Mutational analysis of a nanobody modelled against KhpA

The target is the bacterial RNA-binding protein KhpA, and the binder is a nanobody. Every structure and binding outcome here is predicted from models of the complex, not measured.

Target sequence: MVTMEEELIAYIARALVDRPGEVTVTKSPGEGLEILQLRVASEDVGKVIGKHGRIARALRTLLSASAHASQTRYALEIID

Starting design: EVQLVESGGGLVQAGGSLRLSCVASGITLEYSLNAWYRQPPGNERDWVATILGSAPVYADSVKGRFTVSRDNAKNTLYLQMNSLEPEDTATYYCWDDNGDIWGQGTLVTVSS

Here is the predicted structure of the unmutated complex.
């Protein structure tokens, strides 16, 4: 079952990229946290990181806020 | 104690290459947002590149010439700088988003 955090990241990423059909988010366990792996088309990587990393920072902030509510720690990885 | 330590700077001729390293201690770089910045002499600190996971983004002025990467086993961030130009002369700093941590910098001088 897809978690709220997976759906949130996927929804935002699809709104930012040129090829939304190539967006996937998968979850895997890490040491004391859940890792969300965002995959986008290689030409869309810059759109989900943003200049100066601003988009990636915003996504990490959203996940941090969700972690406080759910008491689950999340990390975000972007995979092309 | 949390620390980022840059190394690998030096004097290099235009067109040359250097590889900078940033070793982290007290903090883990994996799963964090990491970046390189540079401060040219007498100027403000400029953004160079950012990496999250395996995905990098570069400033237009370095795109195609610089490559950022991270070795998670060594907890080390790298900046491979090719085709260096005199305008790349600066003190290079690494940065980690968790706790807004900066290194002390490593000087790169590119002579013509």
């Amino acid at each position: 079952m897809v978690t709220m955090e997976e759906e949130l990241i996927a929804y935002i990423a699809r709104a930012l990229v040129d090829r939304p059909g190539e967006v996937t988010v998968t979850k895997s366990p890490g040491e004391g946290l859940e890792i969300l792996q965002l995959r986008v088309a290689s030409e869309d990587v810059g759109k989900v990181i943003g200049k100066h990393g601003r988009i990636a920072r915003a996504l990490r902030t959203l996940l941090s806020a969700s972690a406080h509510a759910s008491q689950t720690r999340y990390a975000l990885e972007i995979i092309d | 104690e949390v620390q980022l330590v840059e190394s690998g700077g030096g004097l290099v001729q235009a067109g040359g290459s250097l590889r900078l390293s940033c070793v982290a201690s007290g903090i883990t770089l994996e799963y964090s947002l990491n970046a390189w910045y540079r401060q040219p002499p007498g100027n403000e600190r400029d953004w160079v590149a950012t990496i999250l996971g395996s995905a990098p983004v570069y400033a237009d002025s370095v795109k195609g010439r610089f490559t950022v990467s991270r070795d998670n086993a060594k907890n080390t961030l790298y900046l491979q700088m090719n085709s260096l130009e005199p305008e790349d002369t600066a003190t290079y700093y690494c940065w980690d988003d968790n706790g807004d941590i900066w290194g002390q910098g490593t000087l790169v001088t590119v002579s013509s």

Numbering is sequential along each chain, not by an antibody scheme. In the starting model, the binder's CDR2 lies along the target strand containing Ile78, with Ser54 bonded to it backbone to backbone. From CDR1, Tyr31 covers target Leu33, Ile35, Ala75 and Glu77, while the binder's Leu33 rests against a target helix at Ala56, Arg57 and Arg60. CDR3 meets both arginines, and framework Trp47 touches target His52. Each trial mutates the baseline, meaning the best binder up to that point.

1. The first trial combines Ser32→Tyr and Pro56→Asn. Ser32 grazes target Arg60, and Pro56 grazes target Val45 and Ile49. The variant looks, by prediction, like a worse binder than the baseline. No reliable pose emerges; tyrosine may be too bulky here, but the mutations are not separated.

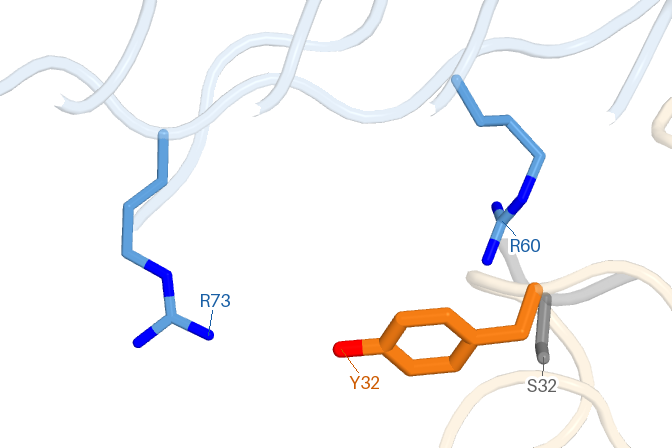
Ser32→Tyr overlaid on the baseline pose near target Arg60 and Arg73, with the old side chain gray, the new one orange and target residues blue. In every panel, a dashed line is a polar contact in that particular model; the text goes by what most predictions agree on, which may be fewer bonds.

2. Leu52→Val accompanies Pro56→Asn. Leu52 lies against target Arg60, Leu76 and Ile78, while Pro56 is peripheral. This binder is predicted to engage the target more tightly, and becomes the baseline. Val52 contacts target Ile49 and Ile78, Asn56 stays peripheral, and Ala55 gains a backbone hydrogen bond to target Ile78. Closer strand pairing may explain the gain, though neither mutation can be credited alone.

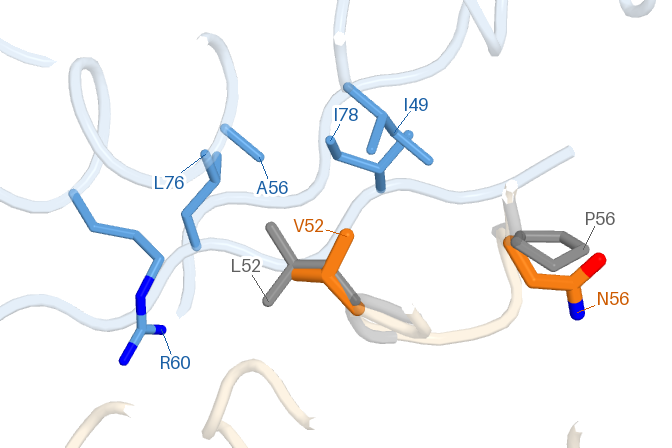
Leu52→Val and Pro56→Asn with target Ile49, Leu76 and Ile78.

3. Asn98→Lys replaces a hydrogen-bond partner of target Arg60. With this mutation, binding is expected to decrease sharply. The complex cannot be modelled reliably, plausibly because lysine cannot accept the bond and brings positive charge toward arginine.

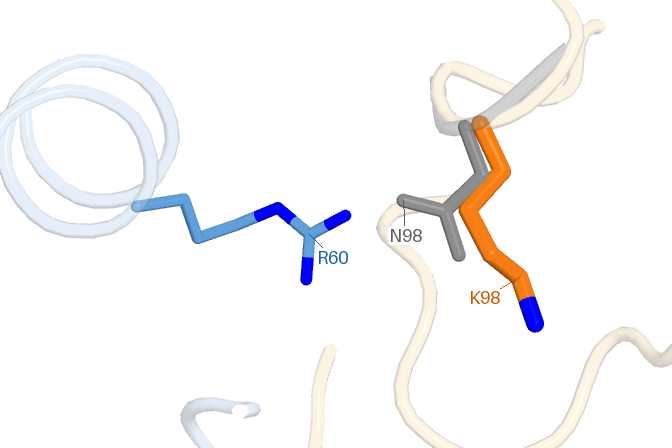
Asn98→Lys overlaid on the baseline pose beside target Arg60.

4. Ala55→Trp is paired with Trp95→Tyr. Ala55 touches and hydrogen-bonds to target Ile78, and Trp95 lies against target Arg57. The prediction is of greatly weakened binding. No dependable pose results; crowding at the strand or reduced cover for the arginine could be responsible.

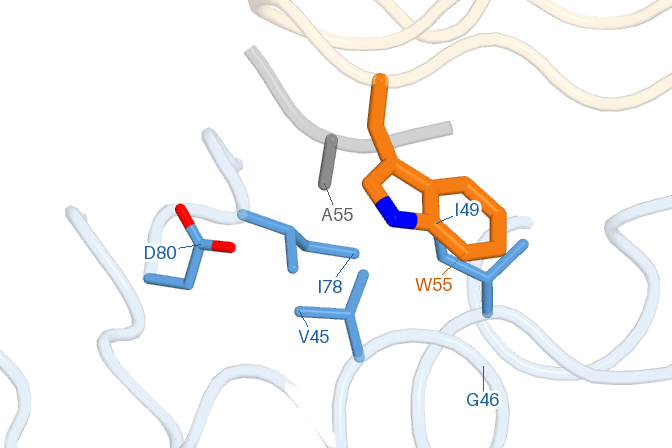
Ala55→Trp with target Val45, Ile49, Ile78 and Asp80.

5. Val52→Leu and Asn98→Asp alter contacts with target Ile49 and Ile78, and with target Arg60, respectively. This binder is predicted to underperform the baseline badly. Its placement is uncertain. Leucine was accommodated at the start and aspartate should suit an arginine, so the size of the loss is unexplained.

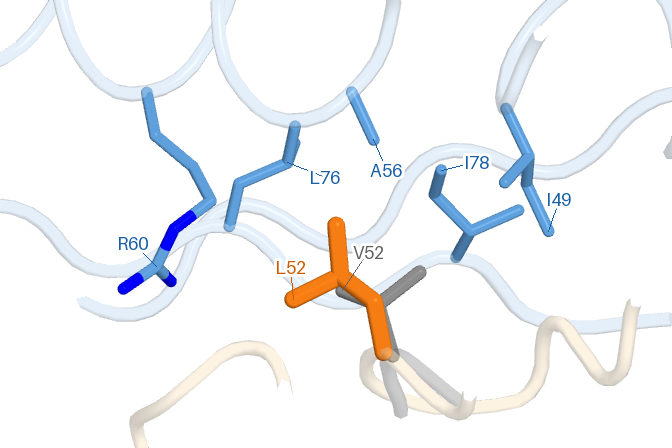
Val52→Leu overlaid on the baseline pose near target Ile49, Leu76 and Ile78.

6. Gly53→Pro and Ala55→Leu both fall in CDR2, where Gly53 skims target Glu77 and Ile78 and Ala55 pairs with the latter. According to the prediction, the variant binds far worse. It has no trustworthy pose. Proline may distort the paired backbone, and leucine may crowd it.

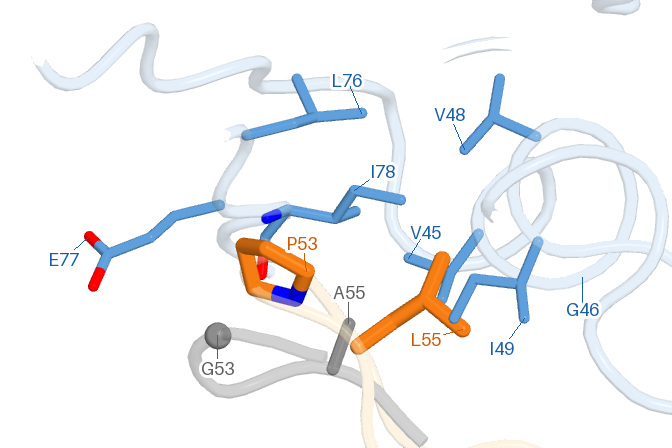
Gly53→Pro and Ala55→Leu overlaid on the baseline pose near target Ile49, Glu77 and Ile78.

7. Ser32→Tyr, at the light contact with target Arg60, now accompanies Ala55→Gly, beside target Ile78. In the model, this looks like a far worse binder. No pose is well defined. Glycine removes a methyl contact and may loosen the loop, but the tyrosine could equally be at fault.

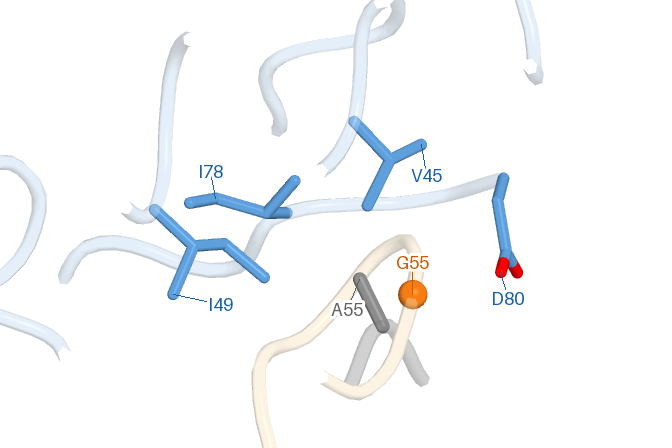
Ala55→Gly overlaid on the baseline pose near target Val45, Ile49 and Ile78.

8. Ser32→Asn comes with Asp97→Arg. Ser32 brushes target Arg60, whereas Asp97 forms salt bridges with target Arg57 and Arg60. The binder is predicted to engage much less tightly. It finds no reliable placement, most plausibly because charge reversal turns attraction into repulsion.

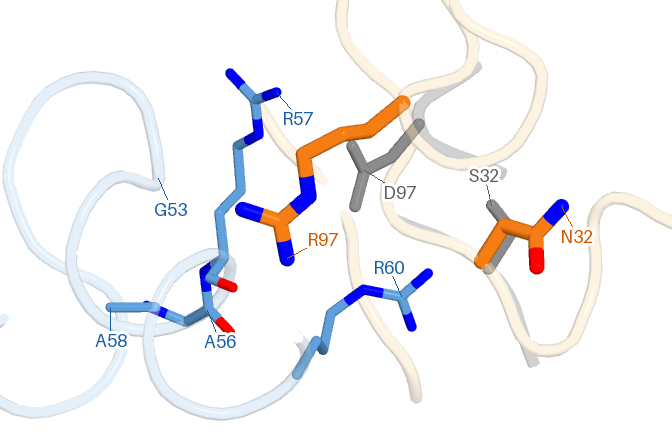
Asp97→Arg and Ser32→Asn overlaid on the baseline pose near target Arg57 and Arg60.

9. Tyr31→Phe is combined with Ser32→Pro. Tyr31 covers target Ile35, Ala75 and Glu77, and its backbone bonds to target Arg60, which Ser32 grazes. Binding is expected to fall steeply. The binder adopts a different pose, with Phe31 against target Arg54 and Pro32 just reaching target Arg54, Ile55 and Ala58. Proline may reshape CDR1, although the lost hydroxyl could also matter.

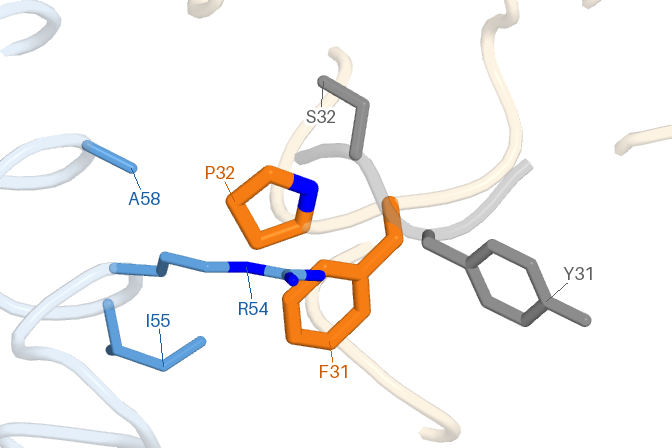
Tyr31→Phe and Ser32→Pro near target Arg54, Ile55 and Ala58, with the old binder overlaid on the new pose.

10. Glu30→Lys joins Val52→Ile. Glu30 has no persistent contact, and Val52 touches target Ile49 and Ile78. The prediction is of improved binding, and both mutations enter the baseline. Ile52 additionally reaches target Ala56 and Leu76, and Lys30 lightly touches target Glu77. Tyr31 gains contact and a hydrogen bond with target Glu31, and Ala55 meets target Asp80. Fuller hydrophobic packing and a more compatible charge may both contribute.

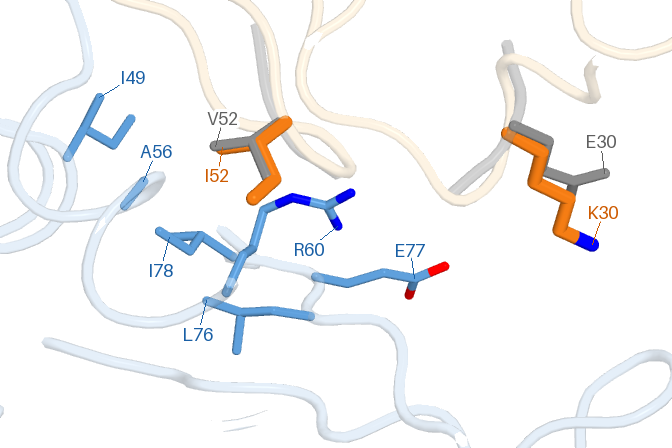
Val52→Ile and Glu30→Lys with target Ile49, Ala56, Leu76, Glu77 and Ile78.

11. Lys30→Leu, near target Glu77, is tried with Ala55→Pro, at the backbone bond to target Ile78. This binder is predicted to fall far short of the baseline. No credible pose is found. Proline lacks an amide hydrogen and probably disrupts strand pairing, though its effect is not isolated.

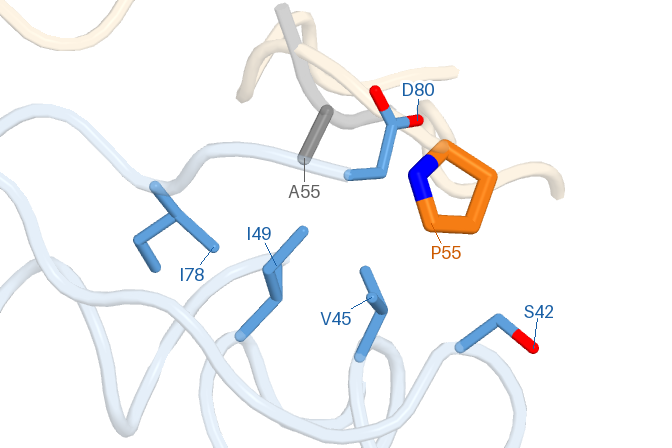
Ala55→Pro overlaid on the baseline pose near target Ile49, Ile78 and Asp80.

12. Ser32→Gly and Asp97→Glu both concern target Arg60, which Ser32 grazes and Asp97 holds in a salt bridge. According to the prediction, the variant binds about as well as the baseline, which is retained. Gly32 keeps the light contact and Glu97 bridges target Arg57 and Arg60, while Ile52 loses target Ala56 and Ala55 loses target Asp80. Preserving the negative charge probably explains the tolerance.

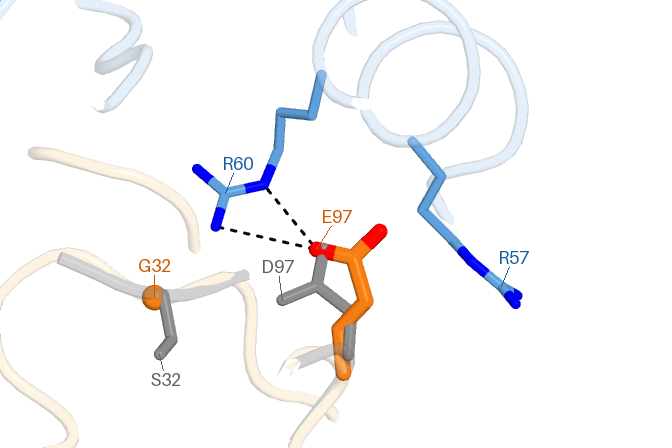
Asp97→Glu and Ser32→Gly with target Arg57 and Arg60.

13. Tyr31→Asn replaces a ring that spans target Glu31, Leu33, Ile35 and Ala75 and bonds to the backbone of that glutamate. The modelled variant looks like a much worse binder. Its pose is unresolved, suggesting that a short polar side chain cannot cover this largely hydrophobic patch.

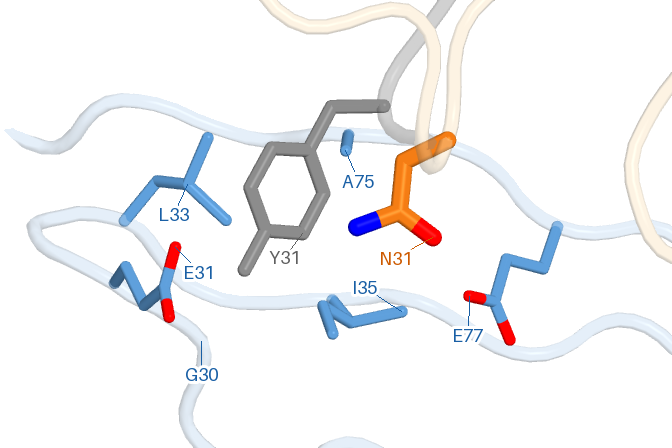
Tyr31→Asn overlaid on the baseline pose near target Glu31, Leu33, Ile35 and Ala75.

14. Ala55→Tyr alone changes the residue lying against target Ile78 and Asp80. The binder is predicted to engage far less tightly. No reliable complex forms in the model, implying too little room for a ring beside the paired strand.

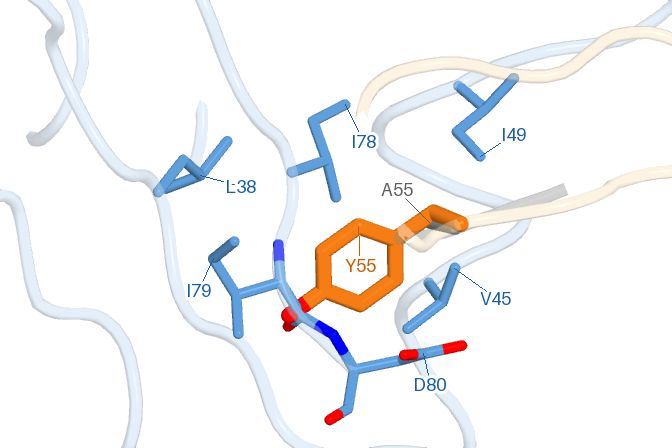
Ala55→Tyr overlaid on the baseline pose near target Val45, Ile78 and Asp80.

15. Leu33→Trp accompanies Ile52→Val. The binder's Leu33 contacts target Ala56, Arg57 and Arg60, and Ile52 contacts target Ile49, Ala56, Leu76 and Ile78. Binding is expected to decrease greatly. The pose is indeterminate. Since valine served in an earlier baseline, the bulky tryptophan is the likelier cause.

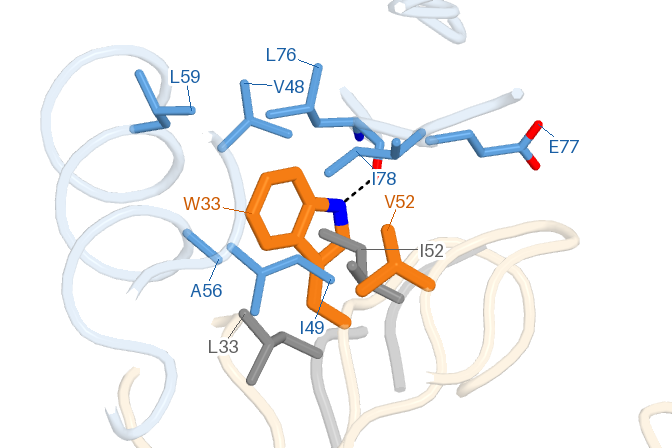
Leu33→Trp and Ile52→Val with target Ile49, Ala56, Leu76 and Ile78.

16. Gly53→Asp is paired with Asp97→His. Gly53 skims target Glu77 and Ile78, and Asp97 forms a salt bridge with target Arg60. The prediction is of severely weakened binding. No pose is dependable; the variant gives up an acid at the arginine and adds one near a glutamate, and either could be costly.

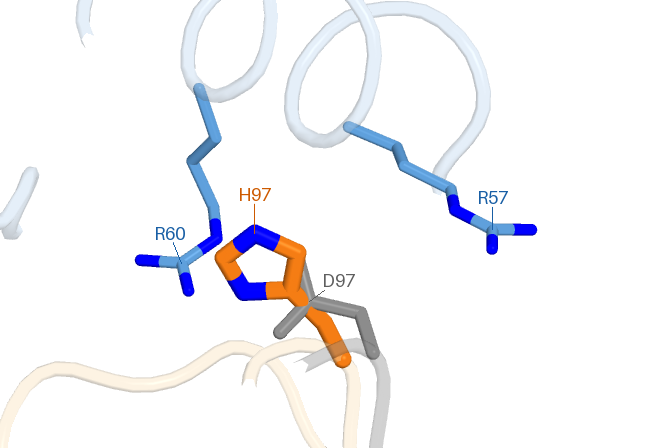
Asp97→His overlaid on the baseline pose near target Arg57 and Arg60.

17. Ala55→Val adds two methyl groups beside target Ile78 and Asp80. This binder is predicted to underperform the baseline by a wide margin. Val55 touches target Val45, Ile49 and Ile78 but loses the backbone bond, while Thr50 loses target Gly53 and Ile52 loses target Ile49 and Ala56. Even modest bulk seems to lever CDR2 away.

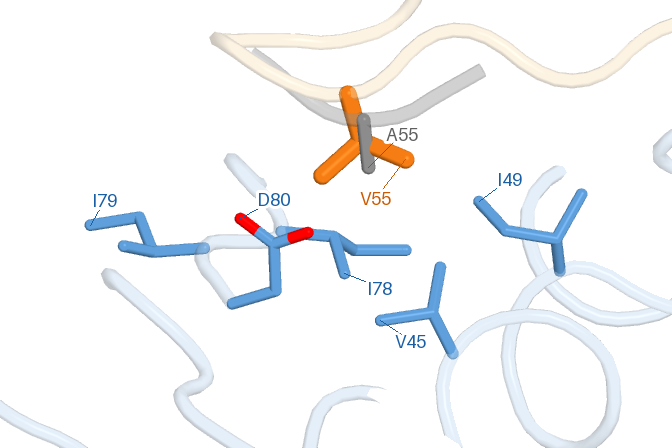
Ala55→Val with target Val45, Ile49, Ile78 and Asp80.

18. Val57→Ala shortens a side chain resting on target Ile49. According to the prediction, the variant binds better, and it becomes the baseline. Ala57 keeps that contact, Thr50 also reaches target Ile49, Trp47 meets target Lys51, and Tyr31 gains another hydrogen bond to target Glu31. The smaller residue may let the binder settle closer.

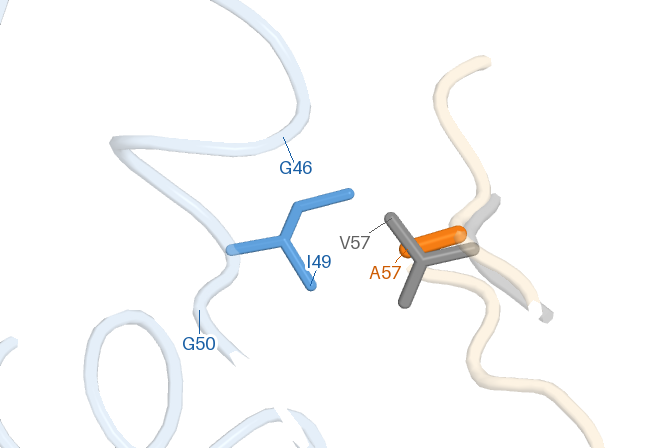
Val57→Ala with target Gly46, Ile49 and Gly50.

19. Leu33→Trp is combined with Ser54→Thr. The binder's Leu33 lies against target Ala56, Arg57 and Arg60, and Ser54 hydrogen-bonds to target Ile78 and Asp80. By prediction, this looks like a far worse binder. Trp33 keeps the helix contacts and adds a backbone bond to target Leu76, and Ala55 reaches target Val45. However, Thr54 loses the bonds to target Asp80, and Tyr31 loses target Leu33, Ile35 and the Glu31 backbone. These losses apparently outweigh the gains.

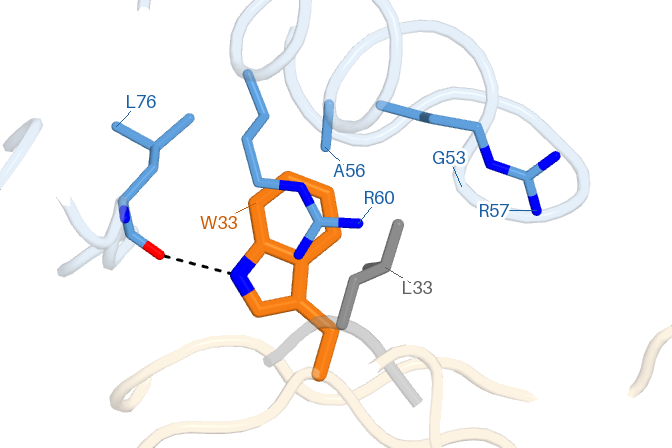
Leu33→Trp with target Ala56, Arg57, Arg60 and Leu76.

The best design is that of trial 18, carrying Glu30→Lys, Leu52→Ile, Pro56→Asn and Val57→Ala. It is predicted to bind far better than the starting design, with a confidently modelled interface.

Final design: EVQLVESGGGLVQAGGSLRLSCVASGITLKYSLNAWYRQPPGNERDWVATIIGSANAYADSVKGRFTVSRDNAKNTLYLQMNSLEPEDTATYYCWDDNGDIWGQGTLVTVSS

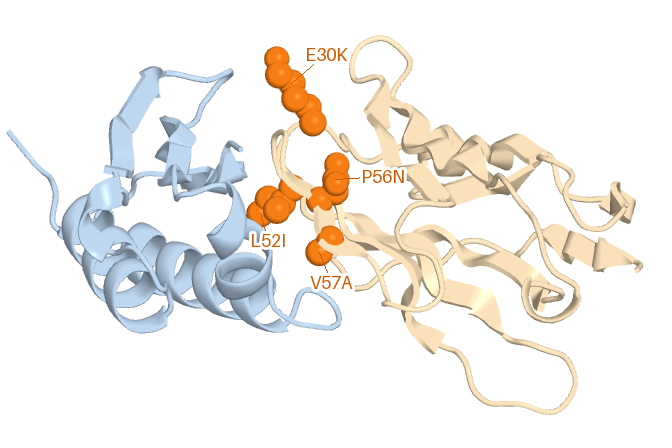
The final complex, with the target pale blue, the binder pale orange and side chains that differ from the start as orange spheres.

The predictions favor a binder whose CDR2 pairs closely with the target strand at Ile78. This calls for serine at 54, which also bonds to target Asp80, and alanine at 55. Isoleucine at 52 fills the hydrophobic surface around target Ile49, Ala56, Leu76 and Ile78, and alanine suits 57. In CDR1, the models favor tyrosine at 31 and leucine at 33, with lysine at 30 a plausible but unisolated benefit. Target Arg57 and Arg60 are served by an acid at 97, with Trp95, Asn98 and a salt bridge from Asp100 completing the CDR3 contacts.

The predictions most clearly disfavor enlarging Ala55, exchanging Tyr31 for a small polar residue, and placing lysine at 98. With less certainty, because these were tried only in pairs, they also argue against losing the acid at 97, tryptophan at 33, tyrosine at 32, and proline at 32, 53 or 55.